The target is a bacterial acylphosphatase.

Target sequence: MIRYHIIVQGRVQGVGFRYFVQYTASLLNITGTATNLDNGDVEIFAQGDNEHVDAFLARVKRGNGFSRVIECKVEELPSLEKEKSFRIV

Starting nanobody, numbered sequentially along its chain: EVQLVESGGGVVQPGGSLRLSCAASGFTRIPDVMYWYRQAAGIERELIASISFDGSTKYVDSVKGRFTISRDNSENTMYLQMNSLRAEDTGLYYCAAITINLFGSDGVKDYWGQGTLVTVSS

Predicted structure:
């Protein structure tokens, strides 16, 4: 079990990016959140099995065809207990 | 049909080097992540290195500085350069890949090769 704090930079707002992130998380049993930031970035918290969280990050960087991810800043965090879902907030 | 085929295994002395290859075929696009695992006799298979579609790599501590994972996208081939080999590196080495399909019903799929044997003899 690993938890990441991810800041996604690029053309990632107004293009369905947070919904694509949420759907990807559901496929990989990832819990957490995705939030649009005022500066145009998207903030993601993602928690799950180590291999699945790595695959989630790779897929998020790859994008959904409508977004353009330029950079992801990633920081490992302590895991949370009993987080049940991935939400857009 | 998706296939992963490992090659490059063999017998080598301690301190020696080997380069493993994983030829990938049948993928419609580069997998999201590709992996090297190894399995010594009587032990569970362990992940040792990964490379994401964008070239980012991760290693377990026991191989950092000695092993290098890389990928040639033009030939759909992943490599593991193994230097400073030790007896404890002996085992069956597998490549694996994960793909994530966001559209349709396919979801997440894992693919595995059949393995290539590495023996580090003292």
């Amino acid at each position: 079990m690993i938890r990441y704090h991810i800041i996604v930079q690029g053309r990632v707002q107004g293009v369905g990016f947070r919904y694509f992130v949420q759907y990807t998380a559901s496929l990989l049993n990832i819990t957490g959140t995705a939030t649009n930031l005022d500066n145009g970035d998207v903030e993601i918290f993602a928690q799950g099995d180590n291999e699945h969280v790595d695959a989630f990050l790779a897929r998020v960087k790859r994008g959904n065809g409508f977004s353009r991810v330029i950079e992801c800043k990633v920081e490992e965090l302590p895991s949370l207990e009993k987080e049940k879902s991935f939400r857009i907030v | 049909e998706v296939q992963l085929v490992e090659s490059g295994g063999g017998v080598v002395q301690p301190g020696g080097s080997l380069r493993l290859s994983c030829a990938a075929s049948g993928f419609t696009r580069i997998p999201d992540v590709m992996y090297w695992y190894r399995q010594a006799a009587g032990i569970e298979r362990e992940l040792i290195a990964s490379i994401s579609f964008d070239g980012s790599t991760k290693y377990v501590d026991s191989v950092k500085g000695r092993f290098t994972i890389s990928r040639d996208n033009s030939e759909n081939t992943m490599y593991l350069q193994m230097n400073s080999l030790r007896a404890e590196d002996t085992g069956l080495y597998y490549c694996a890949a994960i793909t994530i399909n966001l559209f349709g019903s396919d979801g997440v799929k894992d693919y595995w090769g059949q393995g290539t044997l590495v023996t580090v003899s003292s």

All structures and outcomes here are computed predictions, and no binding has been measured.

## Mutant 1: I100Y

Does I100Y give the binder better predicted affinity than the starting design, our first baseline?

Result: No, far poorer. Binder Ile100 sits against the target's Leu28, Ala55 and Arg59, while the tyrosine version has no reliable binding pose. The ring may be too bulky for this spot.

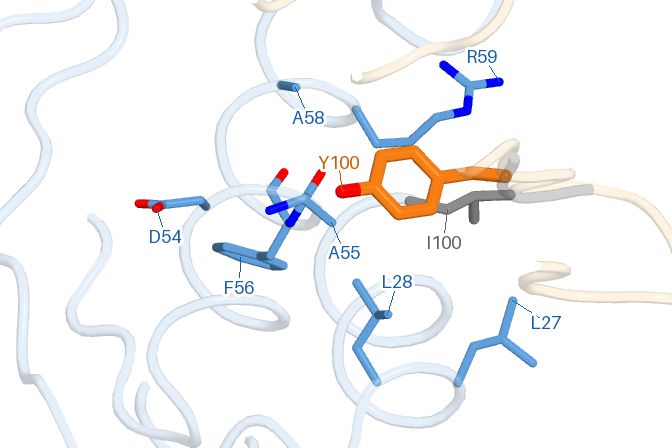
I100Y overlaid on the baseline pose, with the old side chain gray, the new one orange, and target residues including Leu28, Ala55 and Arg59 blue. In every panel, a dashed line is a polar contact in that particular model; the text follows the consensus of the predictions, so the two can differ.

## Mutant 2: K58F/I100F

Does K58F/I100F leave affinity intact?

Result: No, predicted affinity drops sharply, and the pose becomes uncertain. Phenylalanine cannot reproduce binder Lys58's hydrogen bond to target Tyr4 or its salt bridge to target Asp54, and position 100 again receives a ring. Either could be responsible.

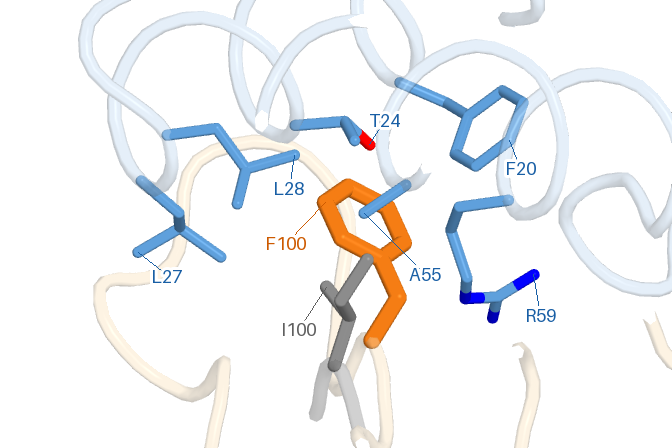
I100F on the baseline pose, near target Leu28, Ala55 and Arg59.

## Mutant 3: I98M/V108Y

Is binding tighter, looser or the same with I98M/V108Y?

Result: Looser, by prediction. In the baseline, binder Ile98 touches target Ala55, and binder Val108 meets target Leu27 and Leu28. Longer side chains may fit poorly here, but there is no dependable pose to check.

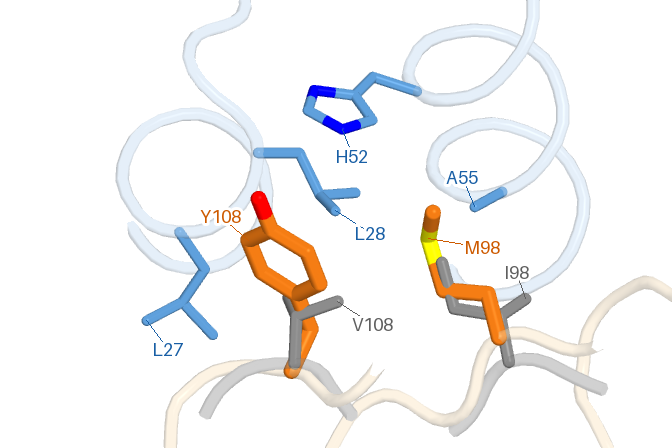
I98M/V108Y beside target Leu27, Leu28, His52 and Ala55.

## Mutant 4: I30V/D32T

Does I30V/D32T improve on the baseline's affinity?

Result: No, modelled affinity is much poorer. The baseline holds target Arg62 through a backbone hydrogen bond from Ile30 and a salt bridge from Asp32. The mutant cannot be placed reliably, perhaps because threonine lacks the charge, though neither replacement is tested alone.

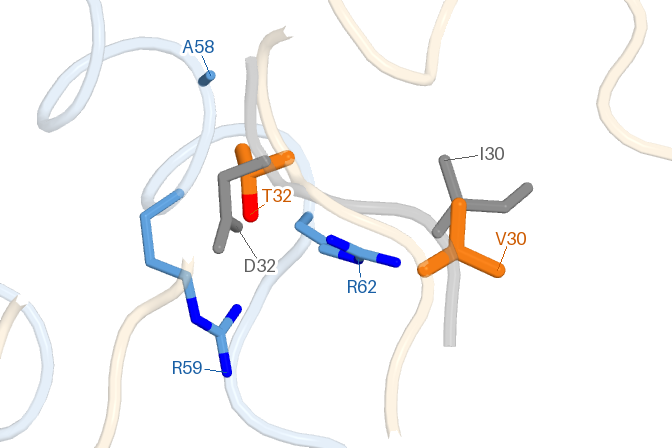
I30V/D32T on the baseline pose, with target Ala58, Arg59 and Arg62.

## Mutant 5: F53W

Is affinity unchanged by F53W?

Result: No, predicted affinity increases. Tryptophan keeps the phenylalanine's contacts with target Ala58, Lys61 and Arg62, and its ring NH allows a hydrogen bond to the Ala58 backbone. Binder Ile100 also gains a backbone hydrogen bond to target Arg59. These bonds plausibly explain the gain, and F53W joins the baseline.

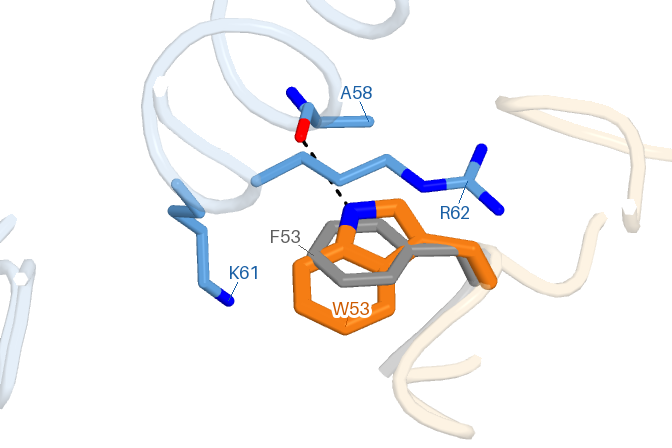
F53W beside target Ala58, Lys61 and Arg62.

## Mutant 6: L102F

What is the verdict on L102F: tighter, looser or the same?

Result: Looser predicted binding. Both side chains touch target Phe20 and Tyr23, but phenylalanine gives up target Arg59 while reaching Thr24 and Leu27. That trade appears unfavorable in this baseline.

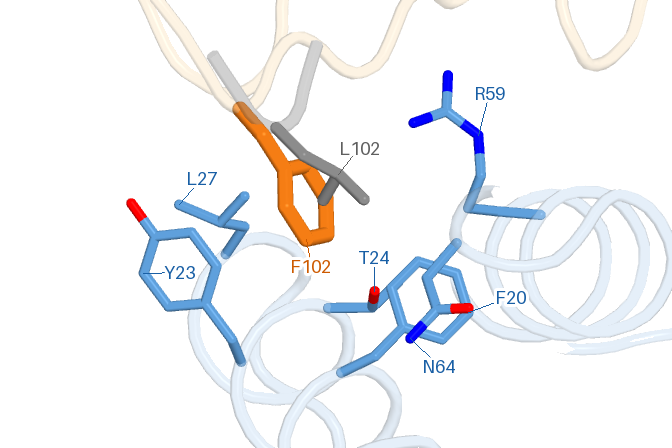
L102F among target Phe20, Tyr23, Thr24, Leu27 and Arg59.

## Mutant 7: I100E

Does I100E bring better affinity than the baseline has?

Result: No, predicted affinity is far poorer, and no clear pose emerges. Glutamate might seem a partner for target Arg59, but binder Ile100 also covers the target's nonpolar Leu28 and Ala55. Along with the aromatic replacements, this suggests a preference for a moderately sized aliphatic side chain.

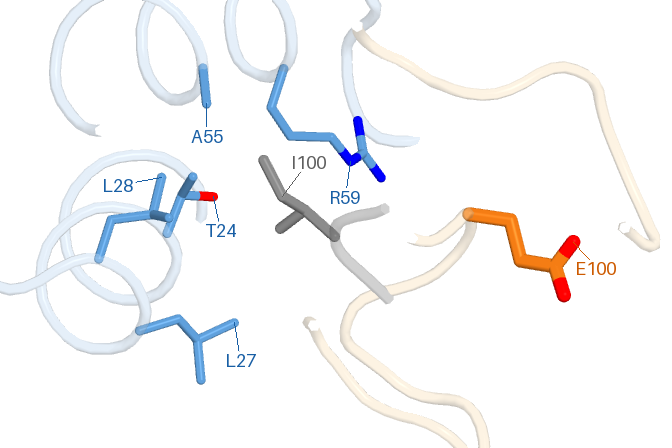
I100E on the baseline pose, near target Leu28, Ala55 and Arg59.

## Mutant 8: I98L/G107P

Does I98L/G107P leave affinity where it is?

Result: No, computed affinity rises. Leucine keeps the contact with target Ala55, while proline meets target Leu27 where glycine had no consistent partner. Binder Ser56 gains a hydrogen bond to target Lys61, and binder Leu102 a backbone one to target Tyr23, although Ile100 loses its bond to target Arg59. Proline may also stiffen the loop. Both replacements carry forward.

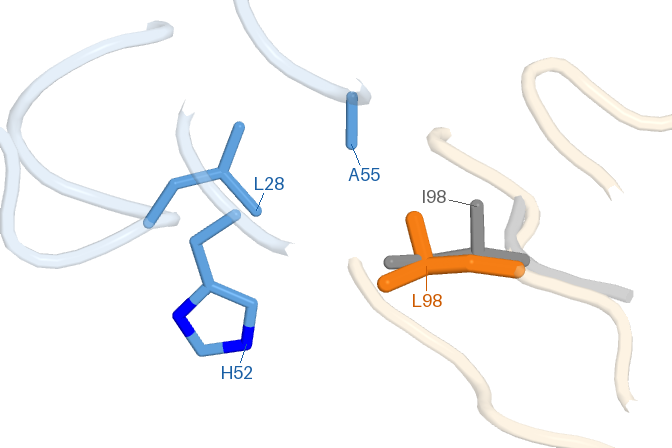
I98L beside target Leu28, His52 and Ala55.

## Mutant 9: R29I/L102F

Does R29I/L102F make binding tighter, looser or the same?

Result: Tighter, as modelled. Binder Arg29 lies near the target's likewise positive Arg59 and Arg62, whereas neutral isoleucine only grazes Arg62. Binder Phe102 loses the backbone bond to target Tyr23, but this time reaches Leu27 without leaving Arg59.

Target Arg59 also gains a salt bridge from binder Asp32 and regains the backbone bond from Ile100, which slips off target Ala55. Binder Leu47 now touches target Asn50. Since L102F alone scores as a loss, relief of charge repulsion is a likely contributor. Both replacements enter the baseline.

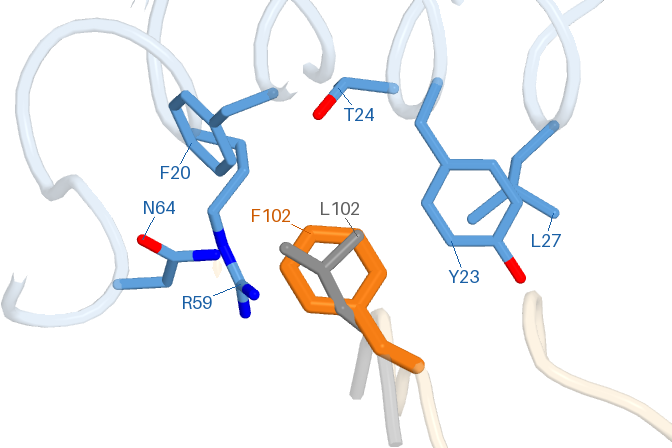
L102F with target Phe20, Tyr23, Leu27 and Arg59.

## Mutant 10: Y35M/D54W

Does Y35M/D54W raise affinity above the baseline's?

Result: No, expected affinity is far poorer, with no trustworthy pose. Methionine lacks the hydroxyl that lets binder Tyr35 bond to the backbone of target Glu51. Tryptophan cannot replace binder Asp54's salt bridge to target Lys61. Both losses may matter.

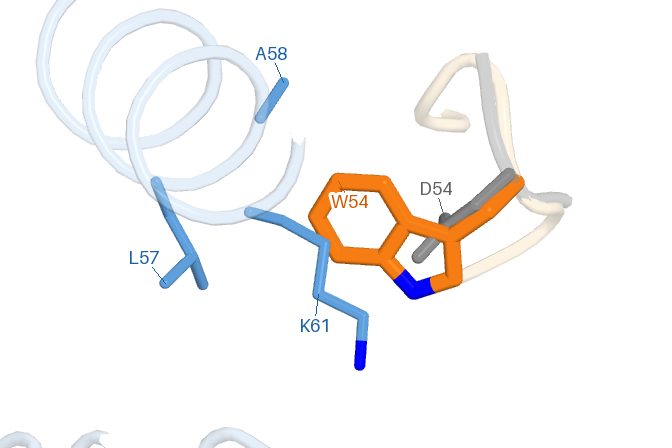
D54W near target Leu57, Ala58 and Lys61.

## Mutant 11: Y35F/P107L

Does affinity stay intact with Y35F/P107L?

Result: No, predicted affinity drops. Phenylalanine still rests on target Glu51 but loses the hydrogen bond to its backbone. Leucine keeps contact with target Leu27, and binder Ile100 returns to target Ala55. The missing hydroxyl or a more flexible loop could explain the decline.

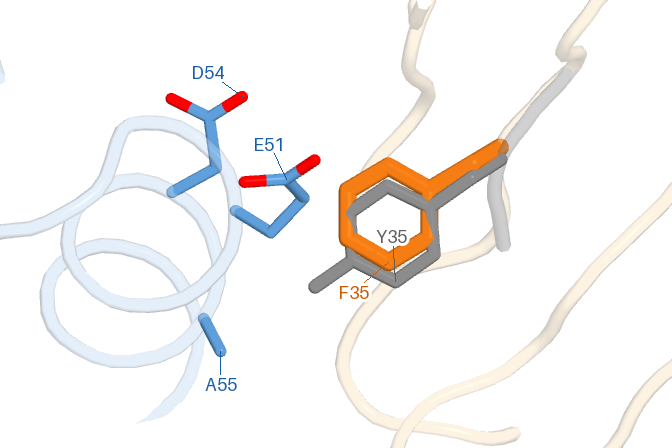
Y35F beside target Glu51, Asp54 and Ala55.

## Mutant 12: I29D/P107I

Tighter, looser or the same with I29D/P107I?

Result: Looser, in the prediction. Aspartate only brushes target Arg62, as binder Ile29 does, and forms no salt bridge. Isoleucine at 107 lacks proline's steady contact with target Leu27, which may be the cost.

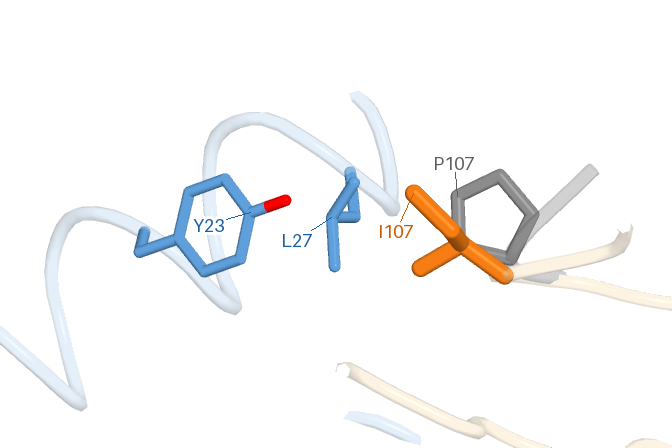
P107I near target Tyr23 and Leu27.

## Mutant 13: D54Q

Does D54Q give better affinity than the baseline?

Result: No, modelled affinity is far poorer. Binder Asp54's salt bridge to target Lys61 gives way to a glancing contact. Binder Trp53 also loses touch with Lys61, and binder Leu47 with target Asn50. This single replacement suggests that the negative charge helps anchor the loop.

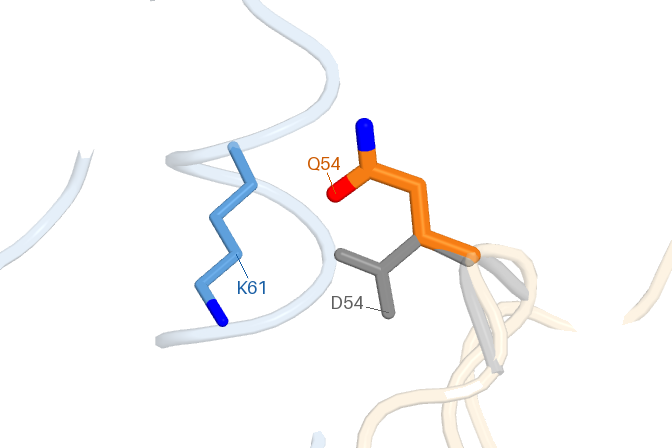
D54Q beside target Lys61.

## Mutant 14: I29M/L98I

Does I29M/L98I preserve affinity?

Result: No, computed affinity falls. Position 29 still skims target Arg62 and position 98 still meets target Ala55, so the local contacts don't explain it. Farther away, binder Leu47 parts from target Asn50, and binder Ser56 loses its hydrogen bond to target Lys61.

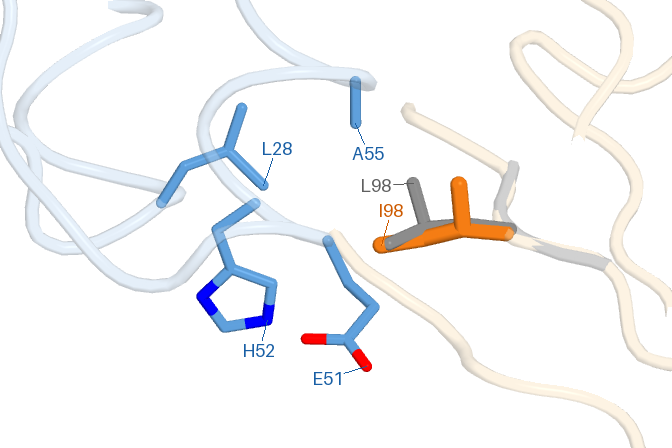
L98I among target Leu28, Glu51, His52 and Ala55.

## Mutant 15: W53D/S56E

What is the verdict on W53D/S56E: tighter, looser or the same?

Result: Much looser predicted binding. Aspartate loses tryptophan's hydrogen bond and scarcely reaches target Ala58 and Arg62. Binder Ile30 loses its backbone bond to Arg62, and binder Leu47 leaves target Asn50. Glutamate does form a salt bridge with target Lys61, and binder Tyr37 settles against target Glu51, but these apparently cannot make up for the missing ring.

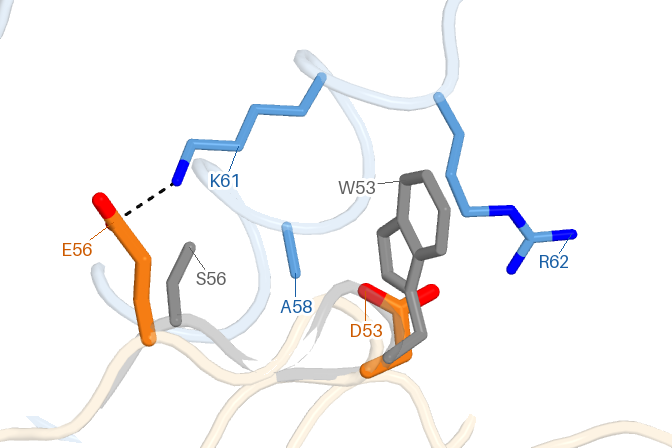
W53D/S56E with target Ala58, Lys61 and Arg62.

## Mutant 16: W53L/P107L

Does W53L/P107L improve affinity over the baseline?

Result: No, predicted affinity is far poorer, and the pose is unresolved. Leucine offers less surface than binder Trp53 and no side-chain hydrogen bond to target Ala58. The proline against target Leu27 goes too, so the effects cannot be separated.

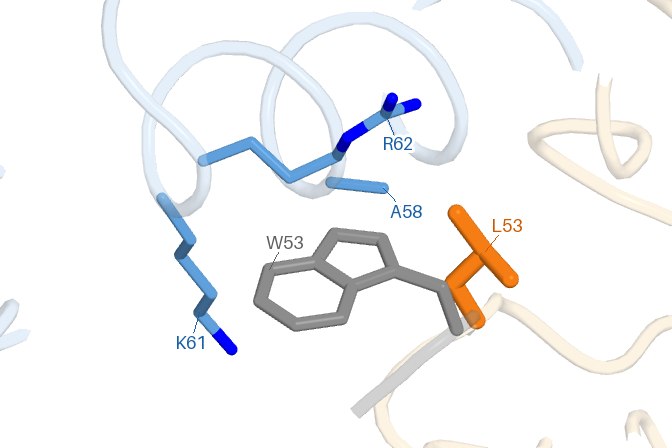
W53L near target Ala58, Lys61 and Arg62.

## Mutant 17: D32E/L98I

Does D32E/L98I leave affinity intact?

Result: No, expected affinity drops steeply. Binder Asp32 forms salt bridges with target Arg59 and Arg62. The longer glutamate touches both, plus Ala55, but bridges only to Arg62. Isoleucine adds contact with target Glu51, while binder Ile100 loses its backbone bond to Arg59 and binder Leu47 leaves target Asn50. A weaker hold on Arg59 is a plausible cause, though L98I may contribute.

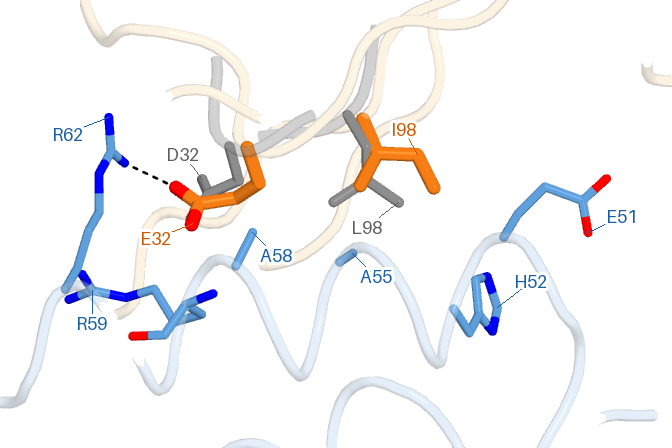
D32E/L98I with target Glu51, Ala55, Arg59 and Arg62.

## What the target wants

The best design is mutant 9, carrying R29I/F53W/I98L/L102F/G107P. It has a confidently modelled interface and is predicted to bind far better than the start.

Final sequence: EVQLVESGGGVVQPGGSLRLSCAASGFTIIPDVMYWYRQAAGIERELIASISWDGSTKYVDSVKGRFTISRDNSENTMYLQMNSLRAEDTGLYYCAALTINFFGSDPVKDYWGQGTLVTVSS

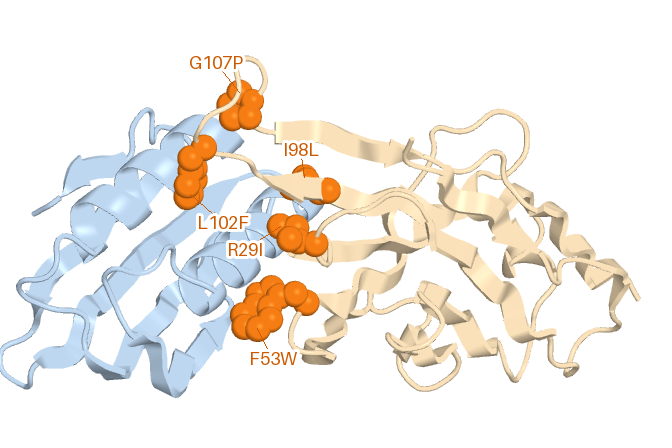
The final complex, with the target pale blue, the binder pale orange and the changed side chains as orange spheres.

The predictions favor a binder that complements the target's positive helical patch of Arg59, Lys61 and Arg62. That means short, acidic aspartates at binder positions 32 and 54, neutral isoleucine at 29, and tryptophan at 53 for both packing and hydrogen bonding. Binder Tyr35 and Lys58 add polar links to target Glu51, Asp54 and Tyr4.

Across the target's Phe20, Tyr23, Leu27, Leu28 and Ala55, they favor a closely fitted nonpolar binder loop of Leu98, Ile100, Phe102, Pro107 and Val108, with Phe102 favored only alongside R29I.

They argue most directly against tyrosine or glutamate at 100 and against swapping the acid at 54 for glutamine. Paired replacements also caution against shrinking binder Trp53, lengthening Asp32, removing Tyr35's hydroxyl or giving up Pro107.